Biochemist: What are the two sequences?

Structural biologist: The target is a DUF433 domain-containing protein from the Bacteroidota/Chlorobiota group: MNTVNERITINPEQCGGQPCIRGMRIRVIDILDLLSSGLSVKEILTELPDLEKEDIKSAIKFARNRTNNN

The starting binder is a nanobody, numbered sequentially along its chain: QVQLQESGGGLVQPGGSLRLSCAASGSTISKYYMGWYRQAPGKQREQVATITIRGLTLYADSVKGRFTISRDNAKNTVYLQMNSLKPEDTAVYYCNAFEGKYTSPEGDSWGQGTQVTVSS

Backbone model:
């Protein structure tokens, strides 16, 4: 398991090697898809109670950094 | 321990549909996160769909919009409705269950698998 930052991990045996939350089977892109489908942060945390507010923030930061890197 | 049995696999033409069932025994599914994985010849096992305890669904990109995971608490059964099937969907499909954190699948309860073949 490779930890990219405190809350984002990459493990080839989980999520097809995509960035995931803290070794969980929840991908960064899953978080983004839930937000884009209209769920609020509060609703996401209710549906996925193992997540924390900081996990969602970390997913957004991770995705932003990917779009801004040259 | 929950025990899982898949059914509903078979041979289907491209564009067709199948519904897989995962019947659970030994415990109610209401306390489990339920999911489907698949493994094609020569490929790594991949997550296809997950349904949380509260009913939120998550899908692999390759099946989004075509597959729907659902549960029927009265029948203690989880389903995978597969529409618009493609040859690349050919695989053995496995049902799994876990009640812990979203971690690696090695500690999950697993079914024995059902073969889905999409061929003309």
């Amino acid at each position: 398991m490779n930890t990219v930052n405190e809350r984002i991990t990459i493990n080839p045996e989980q999520c097809g090697g995509q960035p995931c939350i803290r070794g969980m089977r929840i991908r960064v892109i899953d978080i983004l898809d839930l937000l884009s489908s209209g769920l609020s942060v509060k609703e996401i945390l209710t549906e996925l109670p193992d997540l924390e507010k900081e996990d969602i923030k970390s997913a957004i930061k991770f995705a932003r950094n990917r779009t801004n890197n040259n | 321990q929950v025990q899982l049995q898949e059914s509903g696999g078979g041979l289907v033409q491209p564009g067709g549909s199948l519904r897989l069932s995962c019947a659970a025994s030994g415990s109610t599914i209401s306390k489990y996160y339920m999911g489907w994985y698949r493994q094609a010849p020569g490929k790594q096992r991949e997550q296809v769909a997950t349904i949380t305890i509260r009913g939120l669904t998550l899908y692999a990109d390759s099946v989004k919009g075509r597959f729907t995971i659902s549960r029927d608490n009265a029948k203690n059964t989880v389903y995978l409705q597969m529409n618009s099937l493609k040859p690349e969907d050919t695989a053995v499909y496995y049902c799994n269950a876990f009640e812990g954190k979203y971690t690696s699948p090695e500690g999950d309860s697993w079914g024995q698998g059902t073969q889905v073949t999409v061929s003309s």

Biochemist: Where do they meet?

Structural biologist: The binder's CDR3 lies against a target loop carrying Met24, Arg25 and Ile26. CDR2 covers the target's helical Asp30, Leu34 and Glu47 and neighboring Leu48. Framework residues Asp61 and Lys64 form salt bridges with target Arg27 and Asp33, respectively. All structures and binding effects here are computed predictions, not laboratory measurements.

Biochemist: Taking the starting binder as the baseline, what do Tyr59→Arg and Asp108→Gln do?

Structural biologist: Predicted binding is reduced, and no reliable pose emerges. In the baseline, CDR2's Tyr59 hydrogen-bonds through its backbone to target Arg27, while CDR3's Asp108 forms a salt bridge with target Arg25. Adding positive charge and removing negative charge probably suits these arginines poorly.

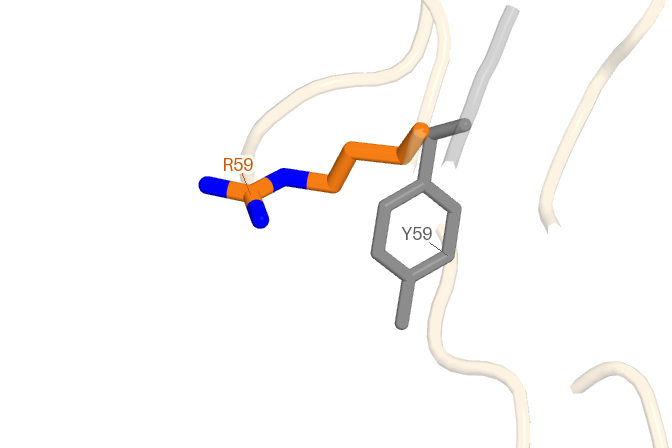
Tyr59→Arg, with no target residue near enough to draw; close-ups show old side chains gray, new ones orange and target residues blue. Throughout, dashed lines are the polar contacts of just the one model drawn; a bond that most other predictions lack is treated as absent in the text.

Biochemist: What about Lys101→Pro and Tyr102→Ser in CDR3?

Structural biologist: The modelled interface improves greatly, making this the baseline. Lys101 only grazed target Asp50. Proline now rests against the target's Met24, Arg25, Ile26 and Asp50 and takes over Tyr102's backbone-to-backbone hydrogen bond with Arg25, leaving Ser102 peripheral. The binder's Thr103 adds a hydrogen bond to Arg25, and Pro105 packs against it. Proline's rigidity may hold the loop in this arrangement, though either mutation could contribute.

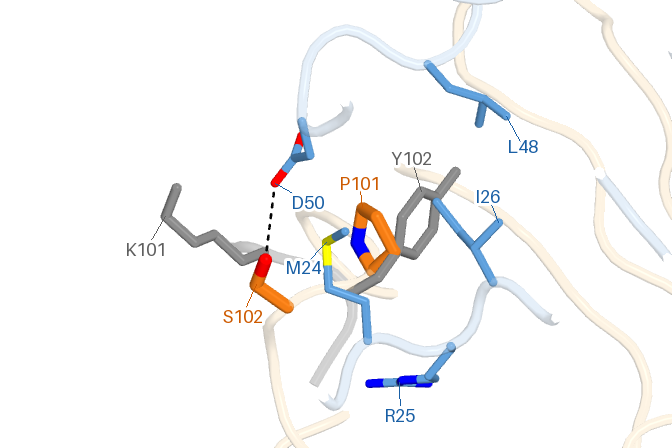
Lys101→Pro and Tyr102→Ser beside target Met24, Arg25, Ile26, Leu48 and Asp50.

Biochemist: And Asn96→Ala with Pro101→Val?

Structural biologist: They are strongly disfavored by the calculation. Ala96 loses a marginal contact with target Arg25. Valine keeps the backbone bond to that arginine but stops packing against it, and the binder's Thr103 and Ser104 lose hydrogen bonds there. New bonds to target Glu47 and Asp50 apparently cannot compensate.

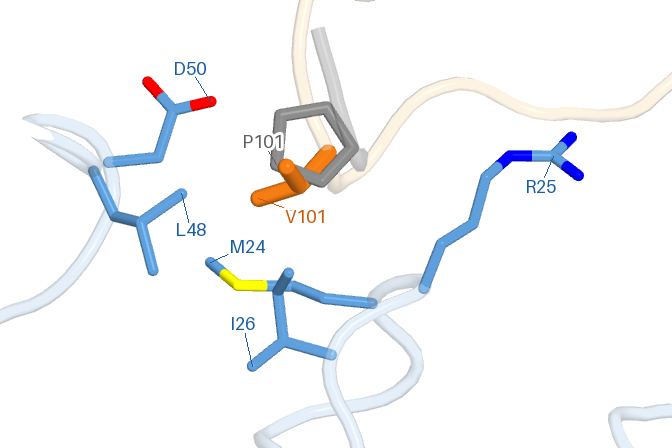
Pro101→Val among target Met24, Arg25, Ile26, Leu48 and Asp50.

Biochemist: How do Thr52→Ala, Glu99→Pro, Pro101→Lys and Ser104→Asn fare?

Structural biologist: The modelled interaction gets weaker. Binder positions 52 and 99 contribute little before or after, but Lys101 only brushes target Asp50. The pose moves, Asn104 disengages, and Thr103 and Pro105 release target Arg25. Binder Tyr33 gains packing, yet losing the hold on that arginine seems to matter more.

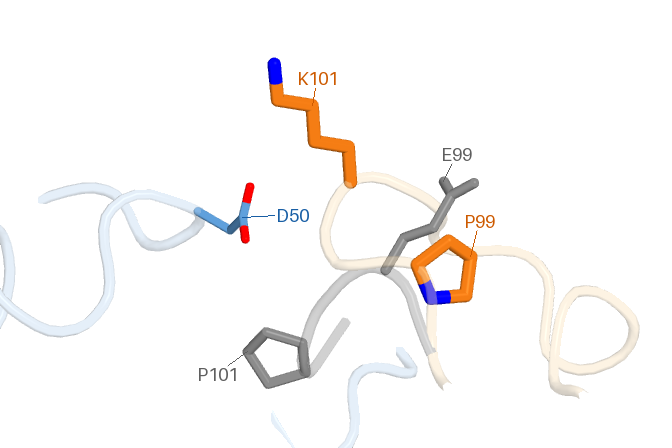
Pro101→Lys and Glu99→Pro with target Asp50, the old binder overlaid on the new pose.

Biochemist: What happens with Tyr59→His, Pro101→Asp, Ser102→Arg and Ser104→Tyr?

Structural biologist: The modelled interface deteriorates sharply. His59 preserves the backbone bond to target Arg27, but Asp101 gives up target Arg25 and Ile26, and Arg102 finds no partner. Tyr104 leans on target Gln14 instead of bonding to Arg25, which Thr103 and Pro105 also release. A carboxylate plausibly makes a poor substitute for proline on this partly nonpolar patch.

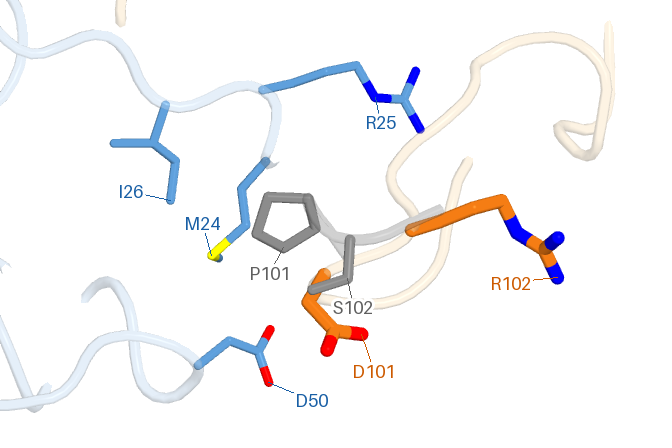
Pro101→Asp and Ser102→Arg near target Met24, Arg25, Ile26 and Asp50.

Biochemist: What does the round with Thr52→Tyr, Leu56→Ile, Phe98→Gly and Pro101→Gly show?

Structural biologist: It is predicted to be very damaging, with no dependable pose. The glycines remove rings that lay against target Arg25 and probably loosen CDR3. In CDR2, position 52 grows bulkier and position 56 changes shape beside target Glu47 and Leu48. Their effects cannot be separated.

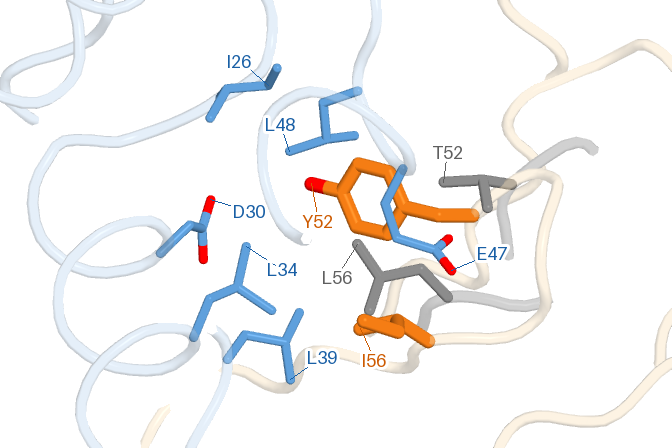
Leu56→Ile and Thr52→Tyr with target residues including Leu34, Glu47 and Leu48.

Biochemist: And Tyr33→Asp with Ser102→Ile?

Structural biologist: Predicted binding is greatly reduced, and the complex cannot be placed confidently. Both original residues, in CDR1 and CDR3, touched the target only lightly, so lost contacts explain little. Repulsion between the binder's new aspartate and target Asp50 is one possibility.

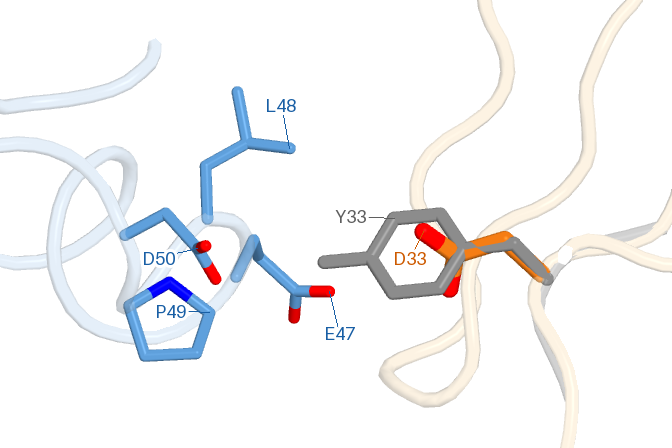
Tyr33→Asp overlaid on the earlier pose, near target Glu47, Leu48, Pro49 and Asp50.

Biochemist: What comes of Leu58→Arg, Tyr59→Glu, Pro101→Met and Ser104→Arg?

Structural biologist: The calculation disfavors them. CDR2's Arg58 gains a salt bridge with target Asp30 but abandons Leu34, and Glu59 loses the backbone bond to target Arg27. Met101 and Arg104 retain backbone bonds to target Arg25, although methionine no longer packs on it or Met24. The new charge pair seemingly fails to repay those losses.

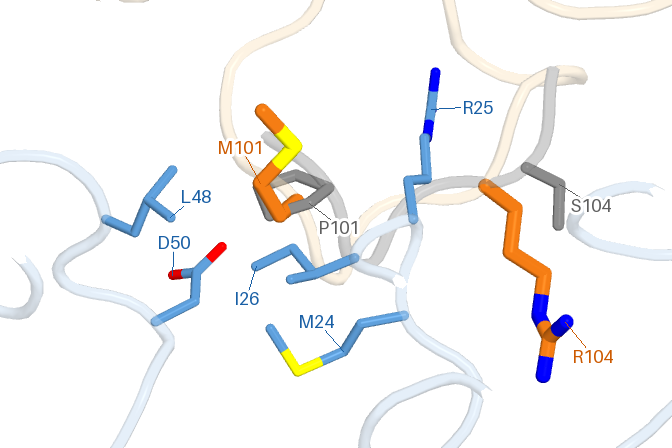
Pro101→Met and Ser104→Arg near target Met24, Arg25, Ile26, Leu48 and Asp50.

Biochemist: How about Thr28→Ser and Thr52→Ala?

Structural biologist: Predicted binding is improved, and both mutations enter the baseline. CDR1's position 28 has no stable contact either way, and alanine skims target Glu47 and Leu48 just as threonine did. The contacts do not explain the gain. Ala52 also appeared in an earlier disfavored set, showing how grouped mutations can obscure individual effects.

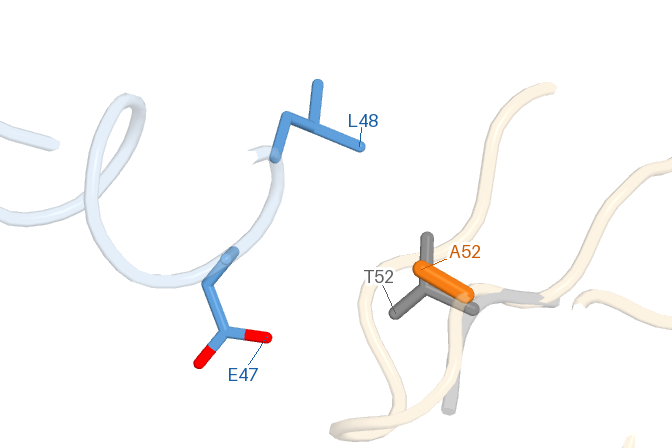
Thr52→Ala beside target Glu47 and Leu48.

Biochemist: What follows from Thr57→Gln and Asp108→Pro?

Structural biologist: The modelled interaction gets much weaker, leaving no trustworthy pose. CDR2's Thr57 was only loosely touching target Leu34. The likelier cause is Pro108, which cannot form the salt bridge with target Arg25 and also constrains the backbone.

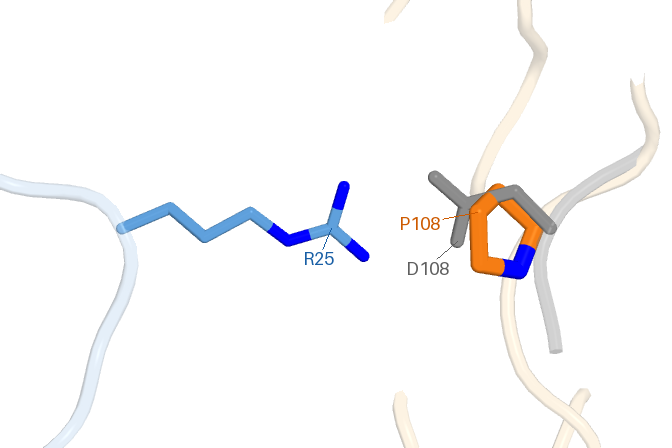
Asp108→Pro overlaid on the earlier pose, beside target Arg25.

Biochemist: And Pro101→Asn, Ser102→Thr, Thr103→Ser and Pro105→Met, all in CDR3?

Structural biologist: The modelled interface deteriorates badly. Asn101 loses the backbone pairing with target Arg25, Ser103 turns to target Gln14 and Gly23, and Met105 scarcely reaches the arginine. Thr102 picks up a backbone bond to it, but removing both prolines may leave the loop too poorly organized.

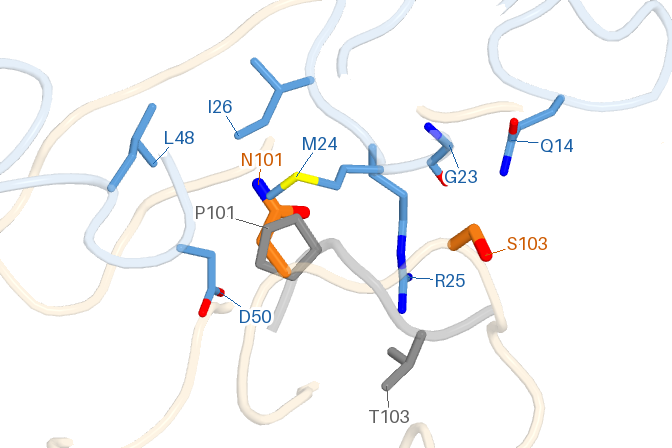
Pro101→Asn and Thr103→Ser with target residues including Gln14, Gly23 and Arg25.

Biochemist: What about Leu56→Val, Tyr59→Phe, Ser104→His and Gly107→Asp?

Structural biologist: These are predicted to be advantageous and are carried into the baseline. Val56 still covers target Leu34, Glu47 and Leu48, and Phe59 keeps the backbone bond to target Arg27, which needs no tyrosine hydroxyl. His104 makes only glancing contacts and Asp107 no steady ones. Pro101's packing on target Arg25, which had faded, returns. That may help, but no single mutation can be credited.

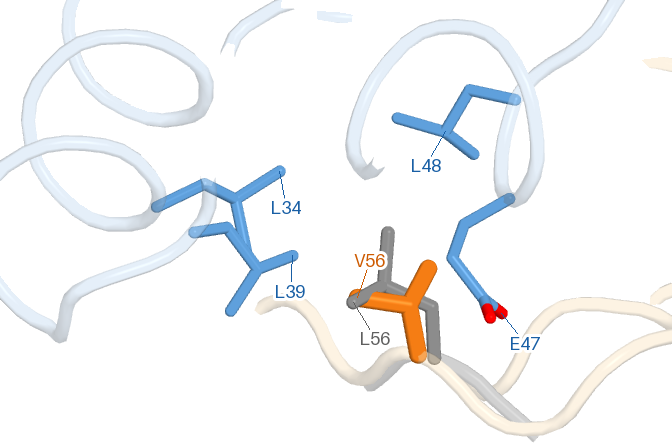
Leu56→Val beside target Leu34, Leu39, Glu47 and Leu48.

Biochemist: How do Ala52→Thr, Arg54→Thr, Gly100→Leu and Asp108→Lys turn out?

Structural biologist: Predicted binding is steeply reduced. Both threonines hydrogen-bond to target Glu47, and Leu100 reaches target Asp30 and Leu48, but the binder sits differently. Lys108 pairs with target Asp33 instead of Arg25, while binder Val56 and Tyr33 lose packing. The charge reversal may encourage this displacement, so new contacts alone are no sign of progress.

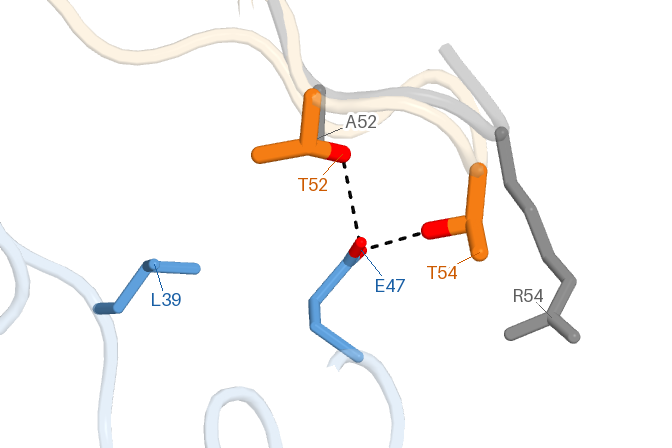
Arg54→Thr and Ala52→Thr near target Leu39 and Glu47, the old binder overlaid on the new pose.

Biochemist: And Arg54→Asn, Leu58→Met, Ser102→Gly and Asp108→Gly?

Structural biologist: They are heavily disfavored by the calculation, which settles on no pose. Arg54 lay against target Glu47, and Leu58 against target Asp30 and Leu34. Altering both while removing the salt bridge to target Arg25 probably disturbs the CDR2 and CDR3 footholds together.

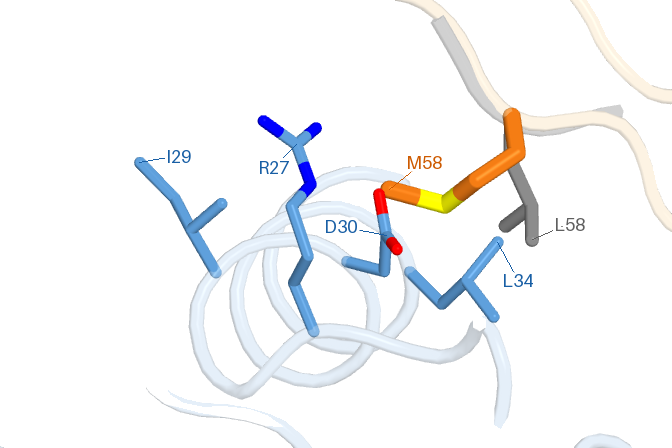
Leu58→Met overlaid on the earlier pose, near target Arg27, Ile29, Asp30 and Leu34.

Biochemist: What is the result for Arg54→Trp and Pro101→Ile?

Structural biologist: The modelled interaction becomes far weaker, which the contacts do not readily explain. Trp54 still rests on target Glu47. Ile101 keeps proline's contacts and adds target Leu48 and Leu51, and Ser102 bonds to target Asp50, though Val56 loses Leu48. Perhaps proline's rigidity, or arginine's charge beside the glutamate, outweighs the extra packing.

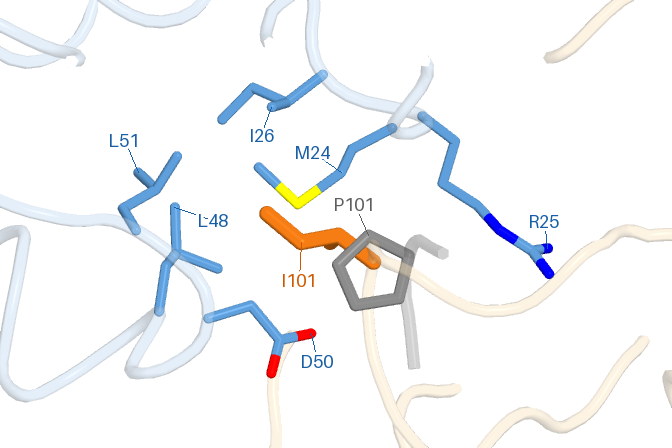
Pro101→Ile among target Met24, Arg25, Ile26, Leu48, Asp50 and Leu51.

Biochemist: What about Phe98→Tyr with Asp108→Tyr?

Structural biologist: This round is predicted to be severely damaging. Tyr98 loses phenylalanine's packing on target Arg25, and Tyr108 offers a faint touch in place of the salt bridge. The binder's Pro101 stops packing there too, and Thr103 loses its hydrogen bonds, suggesting that the residues surrounding this arginine support one another.

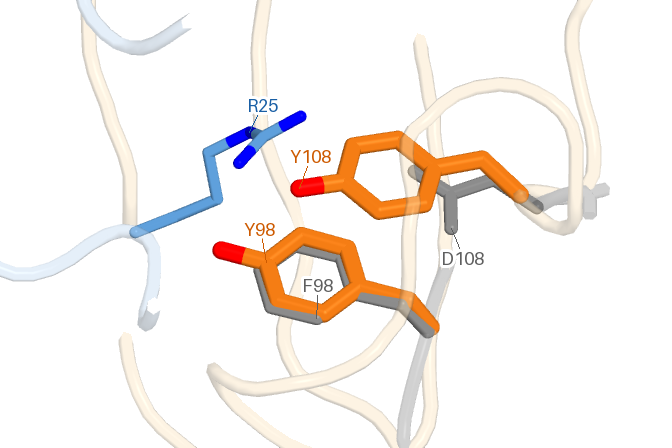
Asp108→Tyr and Phe98→Tyr beside target Arg25.

Biochemist: And Leu58→Gly with Thr103→Phe?

Structural biologist: Predicted binding is much reduced, without a credible pose. Glycine removes the side chain covering target Asp30 and Leu34, while phenylalanine replaces a small hydrogen-bonding group with a bulky ring beside target Arg25. Either could be responsible.

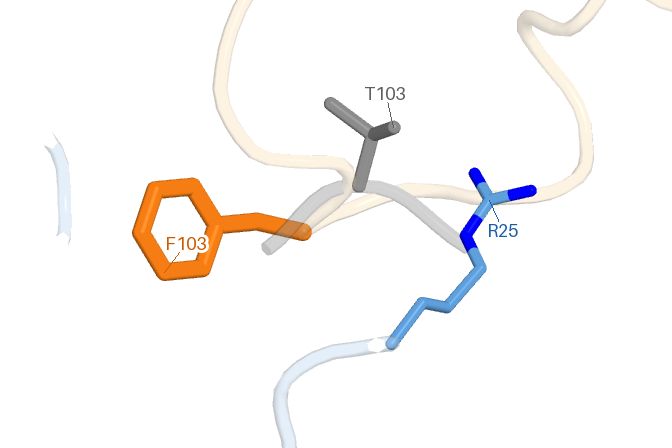
Thr103→Phe overlaid on the earlier pose, beside target Arg25.

Biochemist: How do Leu58→Glu and Phe98→Arg do?

Structural biologist: The modelled interface deteriorates drastically, and the binder's position becomes uncertain. In the baseline arrangement, Glu58 would face target Asp30 and Arg98 would face target Arg25. Each swaps nonpolar packing for a likely repulsion between like charges.

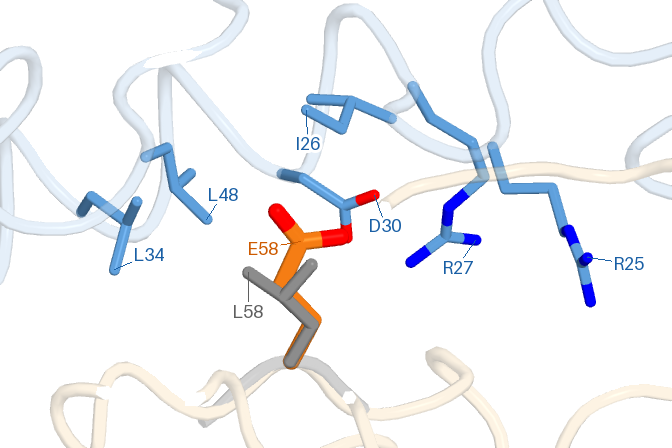
Leu58→Glu overlaid on the earlier pose, with target residues including Arg25, Asp30 and Leu34.

Biochemist: What about Tyr33→Gly, Arg54→Tyr, Phe98→Met and Asp108→Lys?

Structural biologist: The calculation strongly disfavors them and finds no convincing pose. They remove the ring against target Leu48, the positive charge beside target Glu47, and both the ring and the carboxylate at target Arg25. The harm is probably shared.

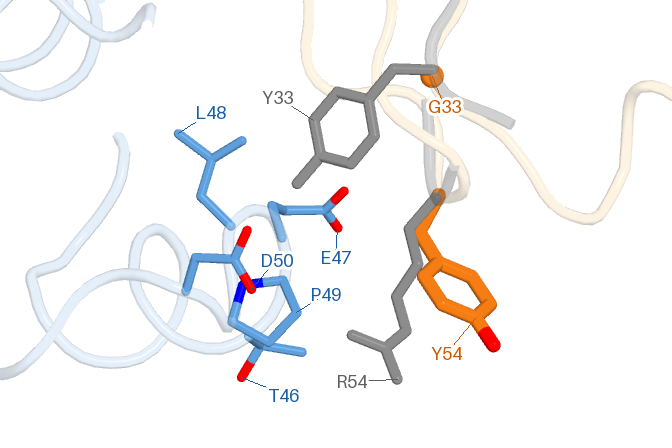
Arg54→Tyr and Tyr33→Gly overlaid on the earlier pose, near target Thr46, Glu47, Leu48, Pro49 and Asp50.

Biochemist: Which design is best overall?

Structural biologist: The one carrying Thr28→Ser, Thr52→Ala, Leu56→Val, Tyr59→Phe, Lys101→Pro, Tyr102→Ser, Ser104→His and Gly107→Asp. Its predicted binding is greatly improved over the start, and its interface is modelled confidently: QVQLQESGGGLVQPGGSLRLSCAASGSSISKYYMGWYRQAPGKQREQVATIAIRGVTLFADSVKGRFTISRDNAKNTVYLQMNSLKPEDTAVYYCNAFEGPSTHPEDDSWGQGTQVTVSS

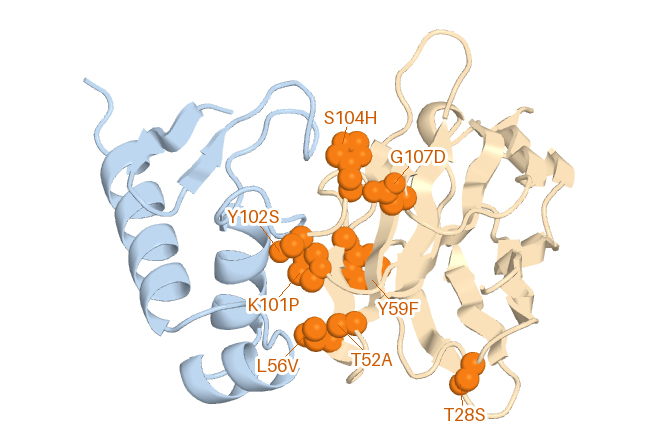
The final complex, with the target pale blue, the binder pale orange and side chains differing from the start as orange spheres.

Biochemist: So what does this target want from a binder?

Structural biologist: Above all, the predictions favor surrounding target Arg25 with CDR3: a phenylalanine ring at 98, rigid prolines at 101 and 105, a hydrogen-bonding threonine at 103 and a negative aspartate at 108. Pro101 also covers target Met24, Ile26 and Asp50.

Along the target's helices, they favor aliphatic Val56 and Leu58 over Leu34, Arg54 beside Glu47, and Tyr33 against nearby Leu48. Binder position 59 contributes through its backbone, while framework Asp61 and Lys64, never varied, pair with target Arg27 and Asp33.

They argue against replacing Pro101 or Asp108, introducing charge at 58 or 98, and reducing packing residues to glycine. Since the mutations always came in groups, these individual preferences remain inferences.